# Mutating a minibinder against a DUF1844 protein

The target is a DUF1844 domain-containing protein from a candidate division Zixibacteria bacterium.

Target sequence: MAEEGKEQNISSLYLGLVMSLEASAMQSMGKMMNPLTGKTEKNLQQAQMTIDMLDMIEKKTTGNLTPDEEKLTKRILYQLRMNYLDEINAEKASKAEHKQEESTTAKEDTKKDDKSAEKESPDNPQNQ

Starting minibinder: MSEEKMSPEEIVEAIAEVFRFFFRQFRKNGNYTSSPQFREFYQYYVNKVVEILEFLGYSPSEIEESVRKLTEIMEKSFEEAREALKKR

Predicted structure:
């Protein structure tokens, strides 16, 4: 591969592994283009699996990481979990809206004071 | 006292390795283009150098030099890919 005789050290290899998993999870969350397809796609189940793999690596390496390796691993996991939660919450909100079309908006029903604008409705979203 | 701090060189090497791994997938798929999506791919790795080095407390000049080094690696890969396309 690299016949260059470059000195590789364990910290660089470790970070490379962690960041490869990070990039894969970001691709699965649609936060980065998938280089195999050239497209941005979401597969949140796959993202969860990748995050779980990284969580396992943190657990299996406990006590063996340098301080920087540990800090970076924890930061990366934290950011991935925040992004994952955002995506899960967005998916739930989208599904709730889709189901709620009949039971409507109990939540916003009053504070507004009378802006209930009859919804000039021609705004037909084409998603059906 | 030798602190076990990851050097900017170690971090650039790690990020370059990740970049090369995913960039090879572009080449296998024939999807390396000048698309906005490819620019996001490129920018992701530049941002990673900045983010990690800032998080670890390196100076702006160290960060700037590391970004230059990573950028050179990525641009070299683009040139090689472009030349391979011309050859067909």
């Amino acid at each position: 591969m690299a016949e260059e005789g470059k000195e590789q050290n364990i910290s660089s290899l470790y970070l490379g592994l962690v960041m490869s998993l990070e990039a894969s999870a970001m691709q699965s969350m649609g936060k980065m283009m998938n280089p195999l397809t050239g497209k941005t796609e979401k597969n949140l189940q796959q993202a969860q699996m990748t995050i779980d793999m990284l969580d396992m690596i943190e657990k299996k390496t406990t006590g063996n990481l340098t301080p920087d390796e540990e800090k970076l691993t924890k930061r990366i996991l934290y950011q991935l979990r925040m992004n994952y939660l955002d995506e899960i919450n967005a998916e739930k909100a989208s599904k709730a809206e889709h189901k709620q079309e009949e039971s409507t908006t109990a939540k916003e029903d009053t504070k507004k004071d009378d802006k209930s604008a009859e919804k000039e409705s021609p705004d037909n979203p084409q998603n059906q | 006292m030798s602190e076990e701090k990851m050097s900017p060189e170690e971090i650039v090497e790690a990020i370059a390795e990740v970049f090369r791994f995913f960039f090879r997938q572009f080449r296998k798929n024939g999807n390396y283009t000048s698309s906005p999506q490819f620019r996001e791919f490129y920018q992701y790795y530049v941002n990673k150098v900045v983010e990690i080095l800032e998080f670890l407390g390196y100076s702006p000049s160290e960060i700037e030099e590391s970004v230059r080094k990573l950028t050179e690696i990525m641009e070299k890969s683009f040139e090689e890919a472009r030349e391979a396309l011309k050859k067909r």

All structures here are computer models, and the effects on binding are predicted from them rather than measured.

## Phe41Leu and Tyr45Val

The first candidate puts leucine in place of Phe41 and valine in place of Tyr45, both in the binder's second helix. Phe41 grazes target Met32 and Met33, and Tyr45 grazes target Ala23 and Met32.

Predicted affinity is much lower. Leu41 rests against target Met32, but Val45 finds no steady partner and the binder shifts. The smaller side chains may leave this face underfilled. The starting design remains the parent sequence.

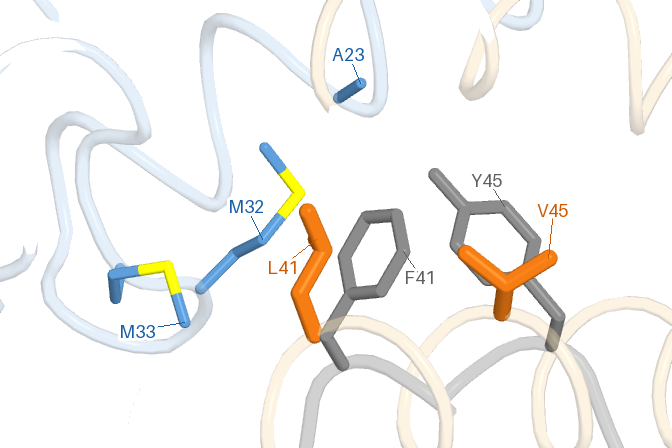
Phe41Leu and Tyr45Val, with old side chains gray, new ones orange, and target Ala23, Met32 and Met33 blue. These views use one predicted model apiece and draw its polar contacts as dashes; the text follows the consensus of the predictions, so the two can differ.

## Met6Ala, Glu10Tyr and Tyr44Trp

This candidate has alanine in place of Met6, tyrosine in place of Glu10 and tryptophan in place of Tyr44. Met6, in a loop, touches target Ser11, Leu15 and Asp68. Glu10, in the first helix, hydrogen-bonds to target Asn9 and Ser12, while Tyr44 meets target Met32.

The mutations are predicted to destabilize the complex severely. No reliable binding arrangement emerges, so contacts cannot identify the cause.

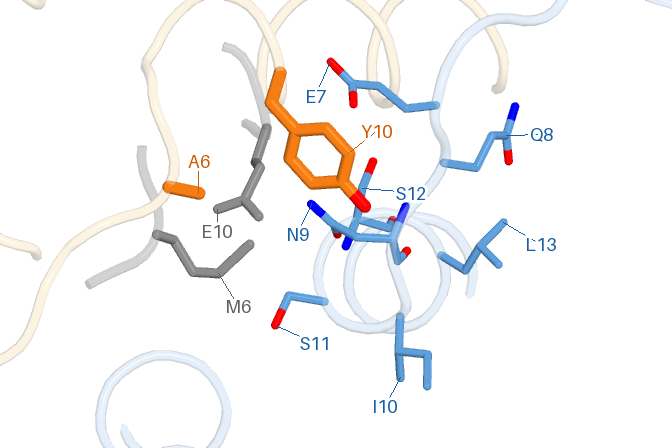
Met6Ala and Glu10Tyr overlaid on the parent's pose, beside target Glu7 through Leu13.

## Met6Gly, Phe26Arg and Glu51Arg

Glycine in place of Met6 accompanies arginine in place of both Phe26 and Glu51. Met6 lies against target Leu15, Phe26 covers target Met33 and Pro35, and Glu51 forms a salt bridge with target Arg75.

The candidate is predicted to bind far more weakly, and its placement is uncertain. Arginine plausibly suits neither a nonpolar patch nor a positively charged neighbour.

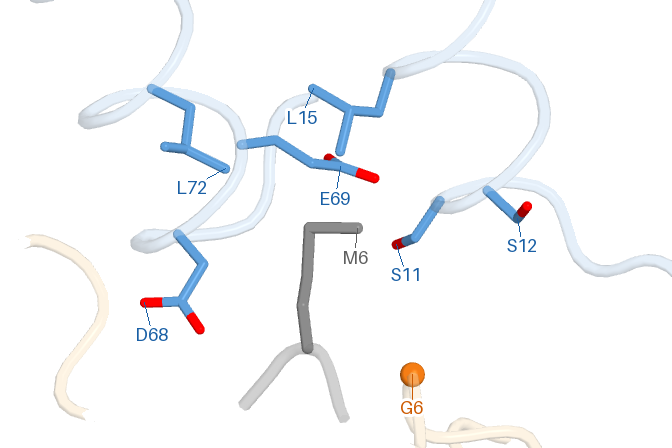
Met6Gly overlaid on the parent's pose, near target Ser11, Leu15 and Asp68.

## Glu13Gly, Tyr44Phe and Leu56Arg

Here glycine stands in place of Glu13, phenylalanine in place of Tyr44 and arginine in place of Leu56. Glu13 skims target Gln8 and Ser12, Tyr44 touches target Met32, and Leu56 meets target Asp68 and Leu72.

Together they are predicted to impair binding greatly. Phe44 adds contacts with target Glu22 and Ala23, while Arg56 pairs with target Asp68 but leaves Leu72. Lost nonpolar packing and a helix-loosening glycine may outweigh the new salt bridge.

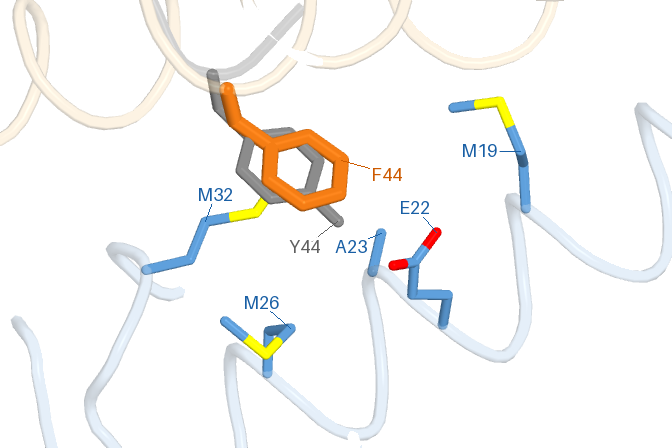
Tyr44Phe beside target Glu22, Ala23 and Met32.

## Phe22Trp and Gln37Ile

The binder receives tryptophan in place of Phe22, which contacts target Ala23, Gln27 and Pro35, and isoleucine in place of Gln37, which contacts target Met33.

Predicted affinity is sharply lower. Ile37 keeps its partner, whereas Trp22 trades target Ala23 and Gln27 for Ser24, suggesting that the larger ring fits this site poorly.

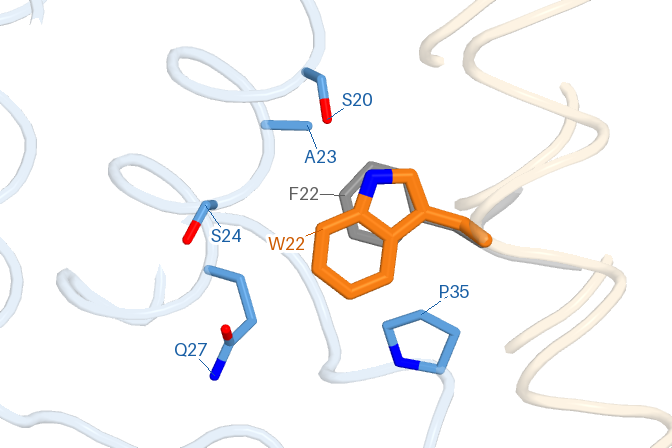
Phe22Trp among target Ala23, Ser24, Gln27 and Pro35.

## Glu4Asn, Phe41Trp and Tyr45Phe

This candidate carries asparagine in place of Glu4, tryptophan in place of Phe41 and phenylalanine in place of Tyr45. The old residues make only glancing contact, Glu4 with target Thr66 and both rings around target Met32.

The combination is predicted to stabilize the complex. Trp41 spans target Ala23, Gln27, Met32 and Pro35 and hydrogen-bonds to the backbone of target Met33. Phe45 reaches target Met19, while Asn4 stays peripheral. Tryptophan's broad ring and NH donor seem suited to bridging the target's helix and loop, although its contribution is not isolated here. All three mutations enter the parent sequence.

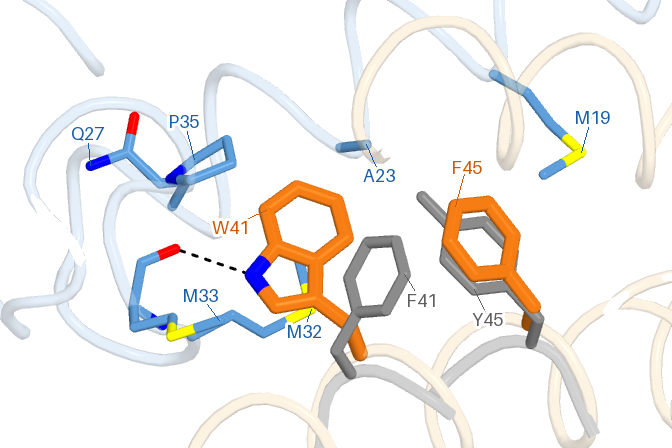
Phe41Trp and Tyr45Phe with target Met19, Ala23, Gln27, Met32, Met33 and Pro35.

## Lys5Arg and Trp41Tyr

Arginine goes in place of Lys5, which brushes target Asn9, and tyrosine in place of Trp41, which bridges the target's helix and loop.

The pair is predicted to diminish binding. Arg5 hardly engages, and Tyr41 retains only target Met32, without the backbone hydrogen bond. A single ring probably cannot cover the same surface.

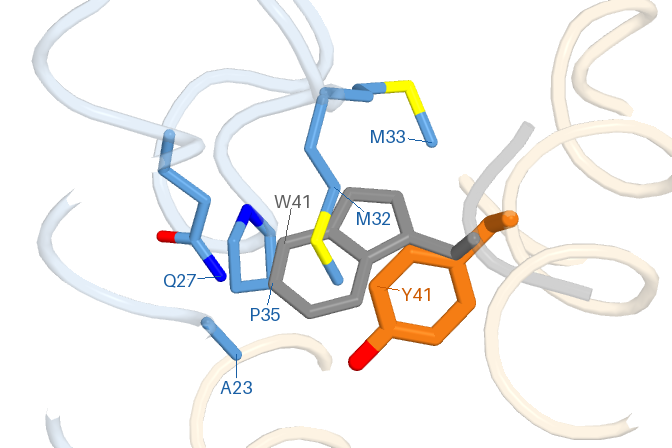
Trp41Tyr facing target Ala23, Gln27, Met32, Met33 and Pro35.

## Gln37Asp, Trp41Tyr and Phe55Ile

Tyrosine in place of the bridging Trp41 now comes with aspartate in place of Gln37 and isoleucine in place of Phe55. Gln37 touches target Met33, and Phe55 lies on target Asp68, Lys71 and Leu72.

Predicted affinity is lower. Asp37 keeps its contact and Ile55 exchanges target Asp68 for Arg75. Tyr41 again holds only target Met32, making it the likeliest cause.

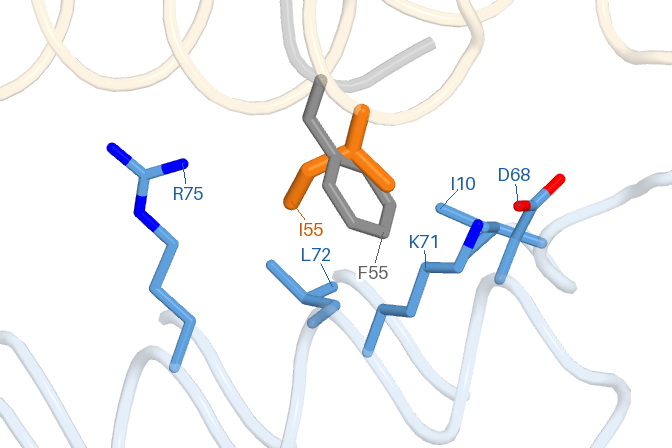
Phe55Ile against target Asp68, Lys71, Leu72 and Arg75.

## Asn4Arg and Asn29His

The mutations are arginine in place of Asn4, which grazes target Asn9, and histidine in place of Asn29, which hydrogen-bonds to the backbone of target Leu36.

The candidate is predicted to bind much more weakly. Arg4 only skims target Glu7, His29 touches target Leu36 without the bond, and binder Trp41 loses target Gln27. Histidine may not reproduce the amide's bonding geometry.

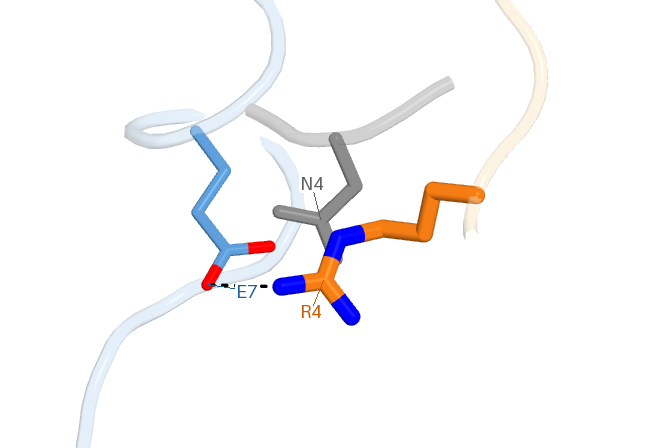
Asn4Arg near target Glu7, with the parent overlaid on the candidate's pose.

## Tyr44Phe, Lys48Asp and Leu56Asn

The second helix takes phenylalanine in place of Tyr44, aspartate in place of Lys48 and asparagine in place of Leu56. Tyr44 hydrogen-bonds to target Glu22, Lys48 forms a salt bridge with it, and Leu56 touches target Ile10 and Asp68.

These changes are predicted to destabilize the complex greatly, and no dependable pose is found. Asp48 plausibly turns attraction to target Glu22 into repulsion.

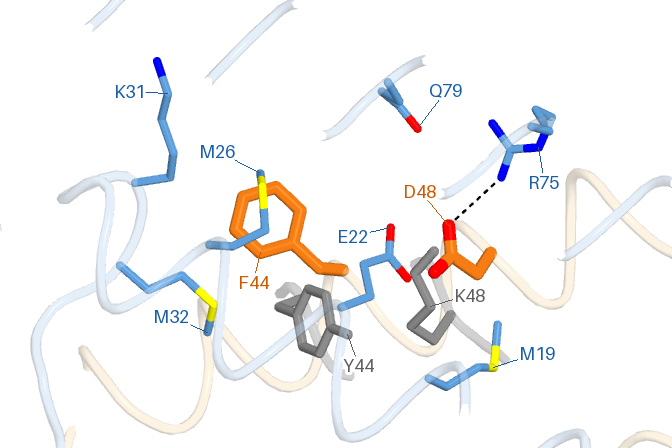
Tyr44Phe and Lys48Asp near target Met19, Glu22 and Met32.

## Asn4Gln and Ala14Met

Glutamine in place of Asn4, at the edge of target Asn9, joins methionine in place of Ala14, which sits against target Ser12 and Leu15.

Predicted affinity is far lower. Gln4 remains marginal, while Met14 reaches target Gly16 and binder Val18 loses that contact. The longer side chain may wedge closely packed helices apart.

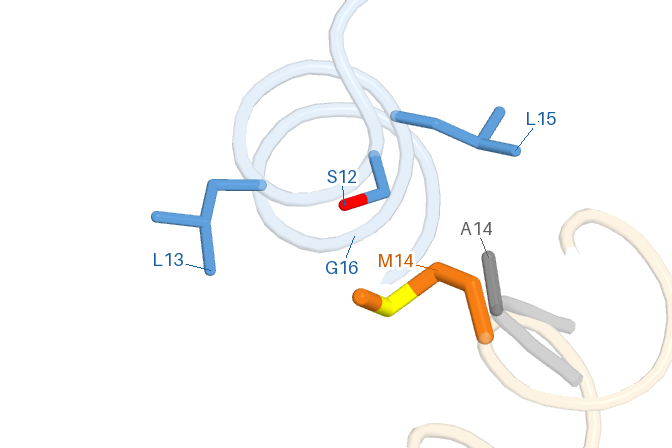
Ala14Met against target Ser12, Leu15 and Gly16.

## Gln37Asp and Tyr44Phe

This candidate has aspartate in place of Gln37, a neighbour of target Met33, and phenylalanine in place of Tyr44, which touches target Glu22, Ala23 and Met32 and hydrogen-bonds to the glutamate.

It is predicted to bind more tightly. Phe44 keeps the ring's contacts, so the hydroxyl appears dispensable. Asp37 largely withdraws from target Met33, whose backbone gains a hydrogen bond with binder Glu40, perhaps reflecting a better seat for the target loop. Both mutations join the parent sequence.

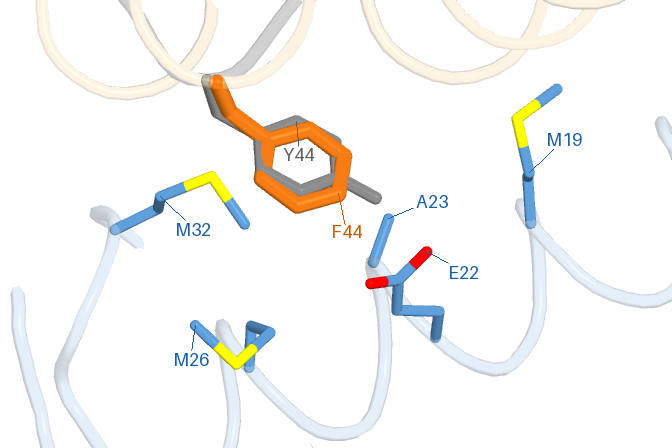
Tyr44Phe with target Glu22, Ala23, Met26 and Met32.

## Glu10Gln, Ala14Trp and Glu40Arg

Glutamine appears in place of Glu10, tryptophan in place of Ala14 and arginine in place of Glu40. Glu10 touches target Gln8, Ala14 faces target Ser12 and Leu15, and Glu40 holds target Met32 and Met33.

The set is predicted to impair binding severely and cannot be placed with confidence. Crowding at binder position 14 is one possible reason.

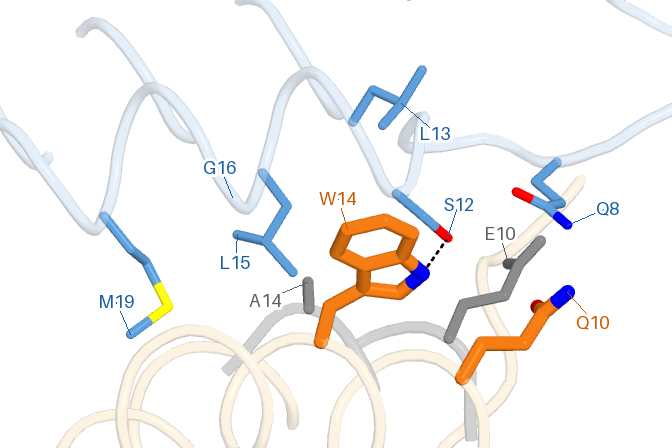
Ala14Trp and Glu10Gln beside target Gln8, Ser12 and Leu15.

## Asn31Ile and Glu40Ala

Isoleucine goes in place of Asn31, a loop residue with no lasting target contact, and alanine in place of Glu40, the partner of target Met32 and Met33.

Predicted affinity is much lower. Ile31 finds target Met33 and Gly38, but Ala40 disengages and binder Trp41 loses target Pro35. The added packing apparently cannot replace the former hold on this loop.

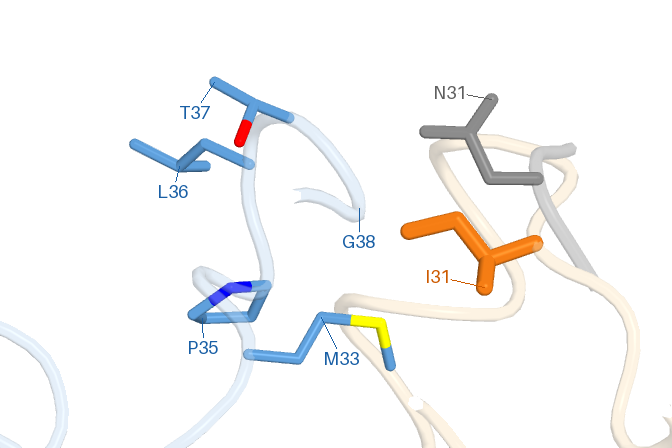
Asn31Ile near target Met33, Pro35 and Gly38.

## Lys5Tyr, Ala14Asn and Glu51Ser

This candidate combines tyrosine in place of Lys5, asparagine in place of Ala14 and serine in place of Glu51. Lys5 and Glu51 merely brush target Asp68 and Gln79 respectively, while Ala14 rests on target Ser12 and Leu15.

The mutations are predicted to diminish binding greatly. Tyr5 meets target Asn9, Asn14 keeps alanine's partners, and Ser51 hydrogen-bonds to target Arg75. Binder Glu40 loses its bond to target Met33, but the contacts otherwise explain little.

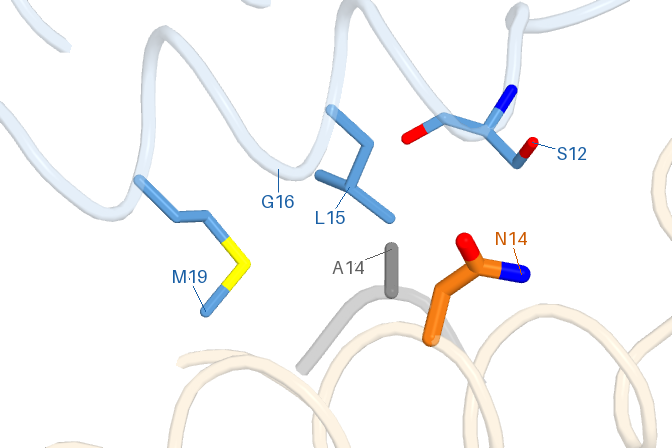
Ala14Asn facing target Ser12, Leu15 and Gly16.

## Lys5Tyr, Gln25Trp and Asn31Leu

Tyrosine in place of Lys5 returns, with tryptophan in place of Gln25 and leucine in place of Asn31. Of the old residues, only Gln25 makes firm contact, with target Pro35 and Leu36.

The candidate is predicted to bind far more weakly. All three new side chains only skim the surface, and binder Trp41 stops packing against target Met33. Trp25 may be too bulky to lie along the loop.

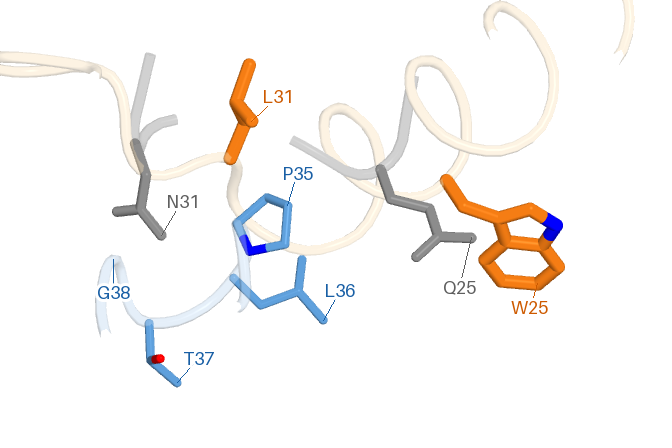
Gln25Trp and Asn31Leu beside target Pro35 through Gly38.

## Phe22Ile, Gln25Leu and Trp41Tyr

The binder takes isoleucine in place of Phe22, leucine in place of Gln25 and tyrosine in place of the bridging Trp41. Phe22 touches target Ala23, and Gln25 touches target Pro35 and Leu36.

Predicted affinity is sharply lower. Leu25 keeps both partners, and Tyr41 hydrogen-bonds to target Gln27 and Met33. Neither Ile22 nor Tyr41 reaches target Ala23, however, suggesting that hydrogen bonds do not compensate for lost packing.

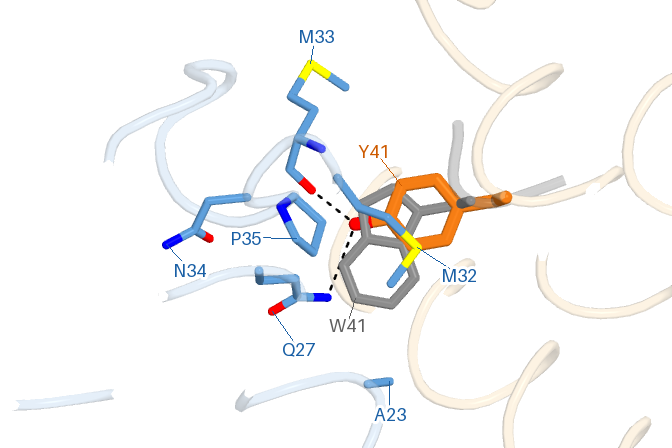
Trp41Tyr among target Ala23, Gln27, Met32 and Met33.

## Trp41Tyr and Phe55Ile

Tyrosine in place of Trp41, which spans the target's helix and loop, is paired with isoleucine in place of Phe55, which covers target Lys71, Leu72 and Arg75.

The pair is predicted to destabilize the complex strongly. Ile55 keeps those neighbours, but Tyr41 holds only target Met32 and binder Glu40 releases the loop. Tryptophan may help position that loop for adjacent binder residues.

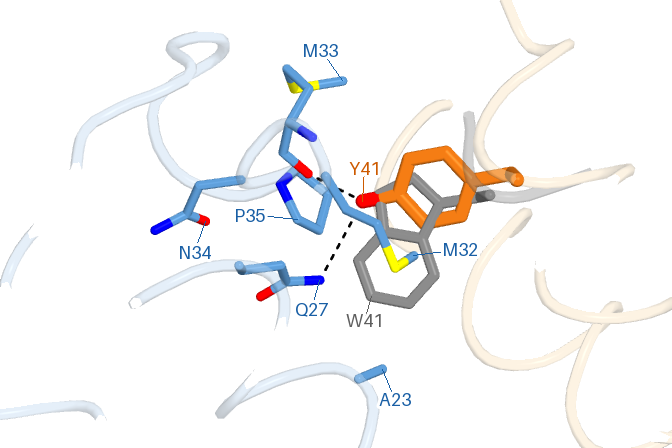
Trp41Tyr beside target Ala23, Gln27 and Met32 through Pro35.

## Lys5His, Phe44Val and Ile52Asn

This candidate has histidine in place of Lys5, valine in place of Phe44 and asparagine in place of Ile52. Lys5 grazes target Asp68, Phe44 covers target Glu22, Ala23 and Met32, and Ile52 meets target Leu72.

The changes are predicted to impair binding greatly. The binder shifts, His5 has no steady partner, Val44 retains only target Met32, and Asn52 hydrogen-bonds to target Glu22. Reduced nonpolar bulk probably unseats the second helix.

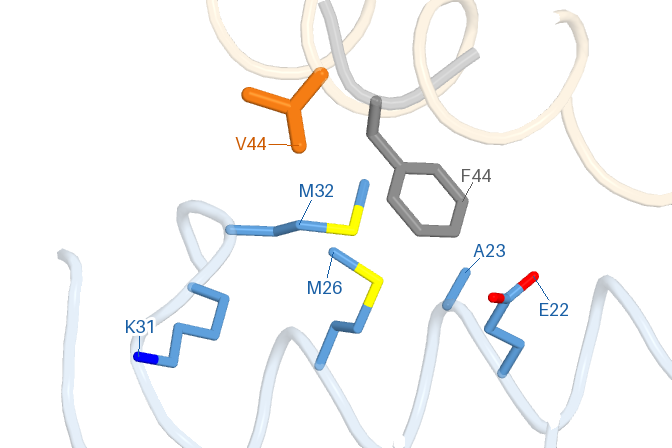
Phe44Val near target Glu22, Ala23 and Met32.

## What this target wants from a binder

The best design carries Asn4, Asp37, Trp41, Phe44 and Phe45 as its mutations and is predicted to bind more tightly than the starting minibinder.

Final sequence: MSENKMSPEEIVEAIAEVFRFFFRQFRKNGNYTSSPDFREWYQFFVNKVVEILEFLGYSPSEIEESVRKLTEIMEKSFEEAREALKKR

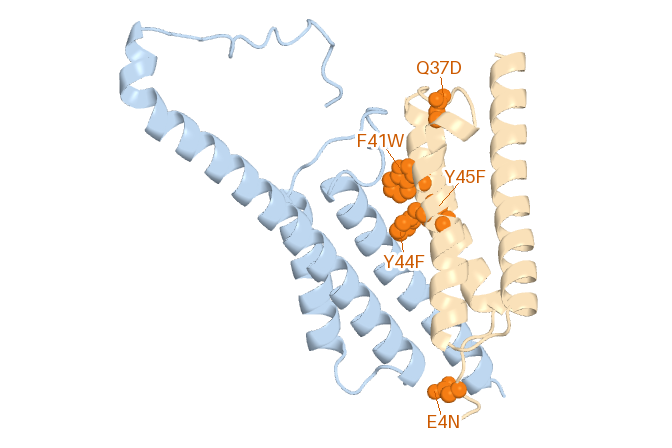
The final complex, with the target pale blue, the binder pale orange and the mutated side chains as orange spheres.

The predictions favor aromatic coverage where the target's Ala23 and Gln27 meet its Met32–Pro35 loop. On the binder, this means tryptophan at 41, supported by phenylalanines at 22, 26 and 44, with Gln25, Asn29 and Glu40 lining the loop. They also favor a small residue at binder position 14 and a positive Lys48 opposite target Glu22. Nonpolar binder residues Met6, Ile15, Val18, Ile52 and Phe55 cover target Leu15, Met19 and Leu72.

The predictions disfavor tyrosine or leucine at binder position 41, extra bulk at 14, 22 or 25, charge reversal at 48 or 51, and polar replacements at 52 or 56. Because every candidate combines mutations, these preferences remain inferences. Across them, a new hydrogen bond or salt bridge seldom appears to repay the loss of well-fitted packing.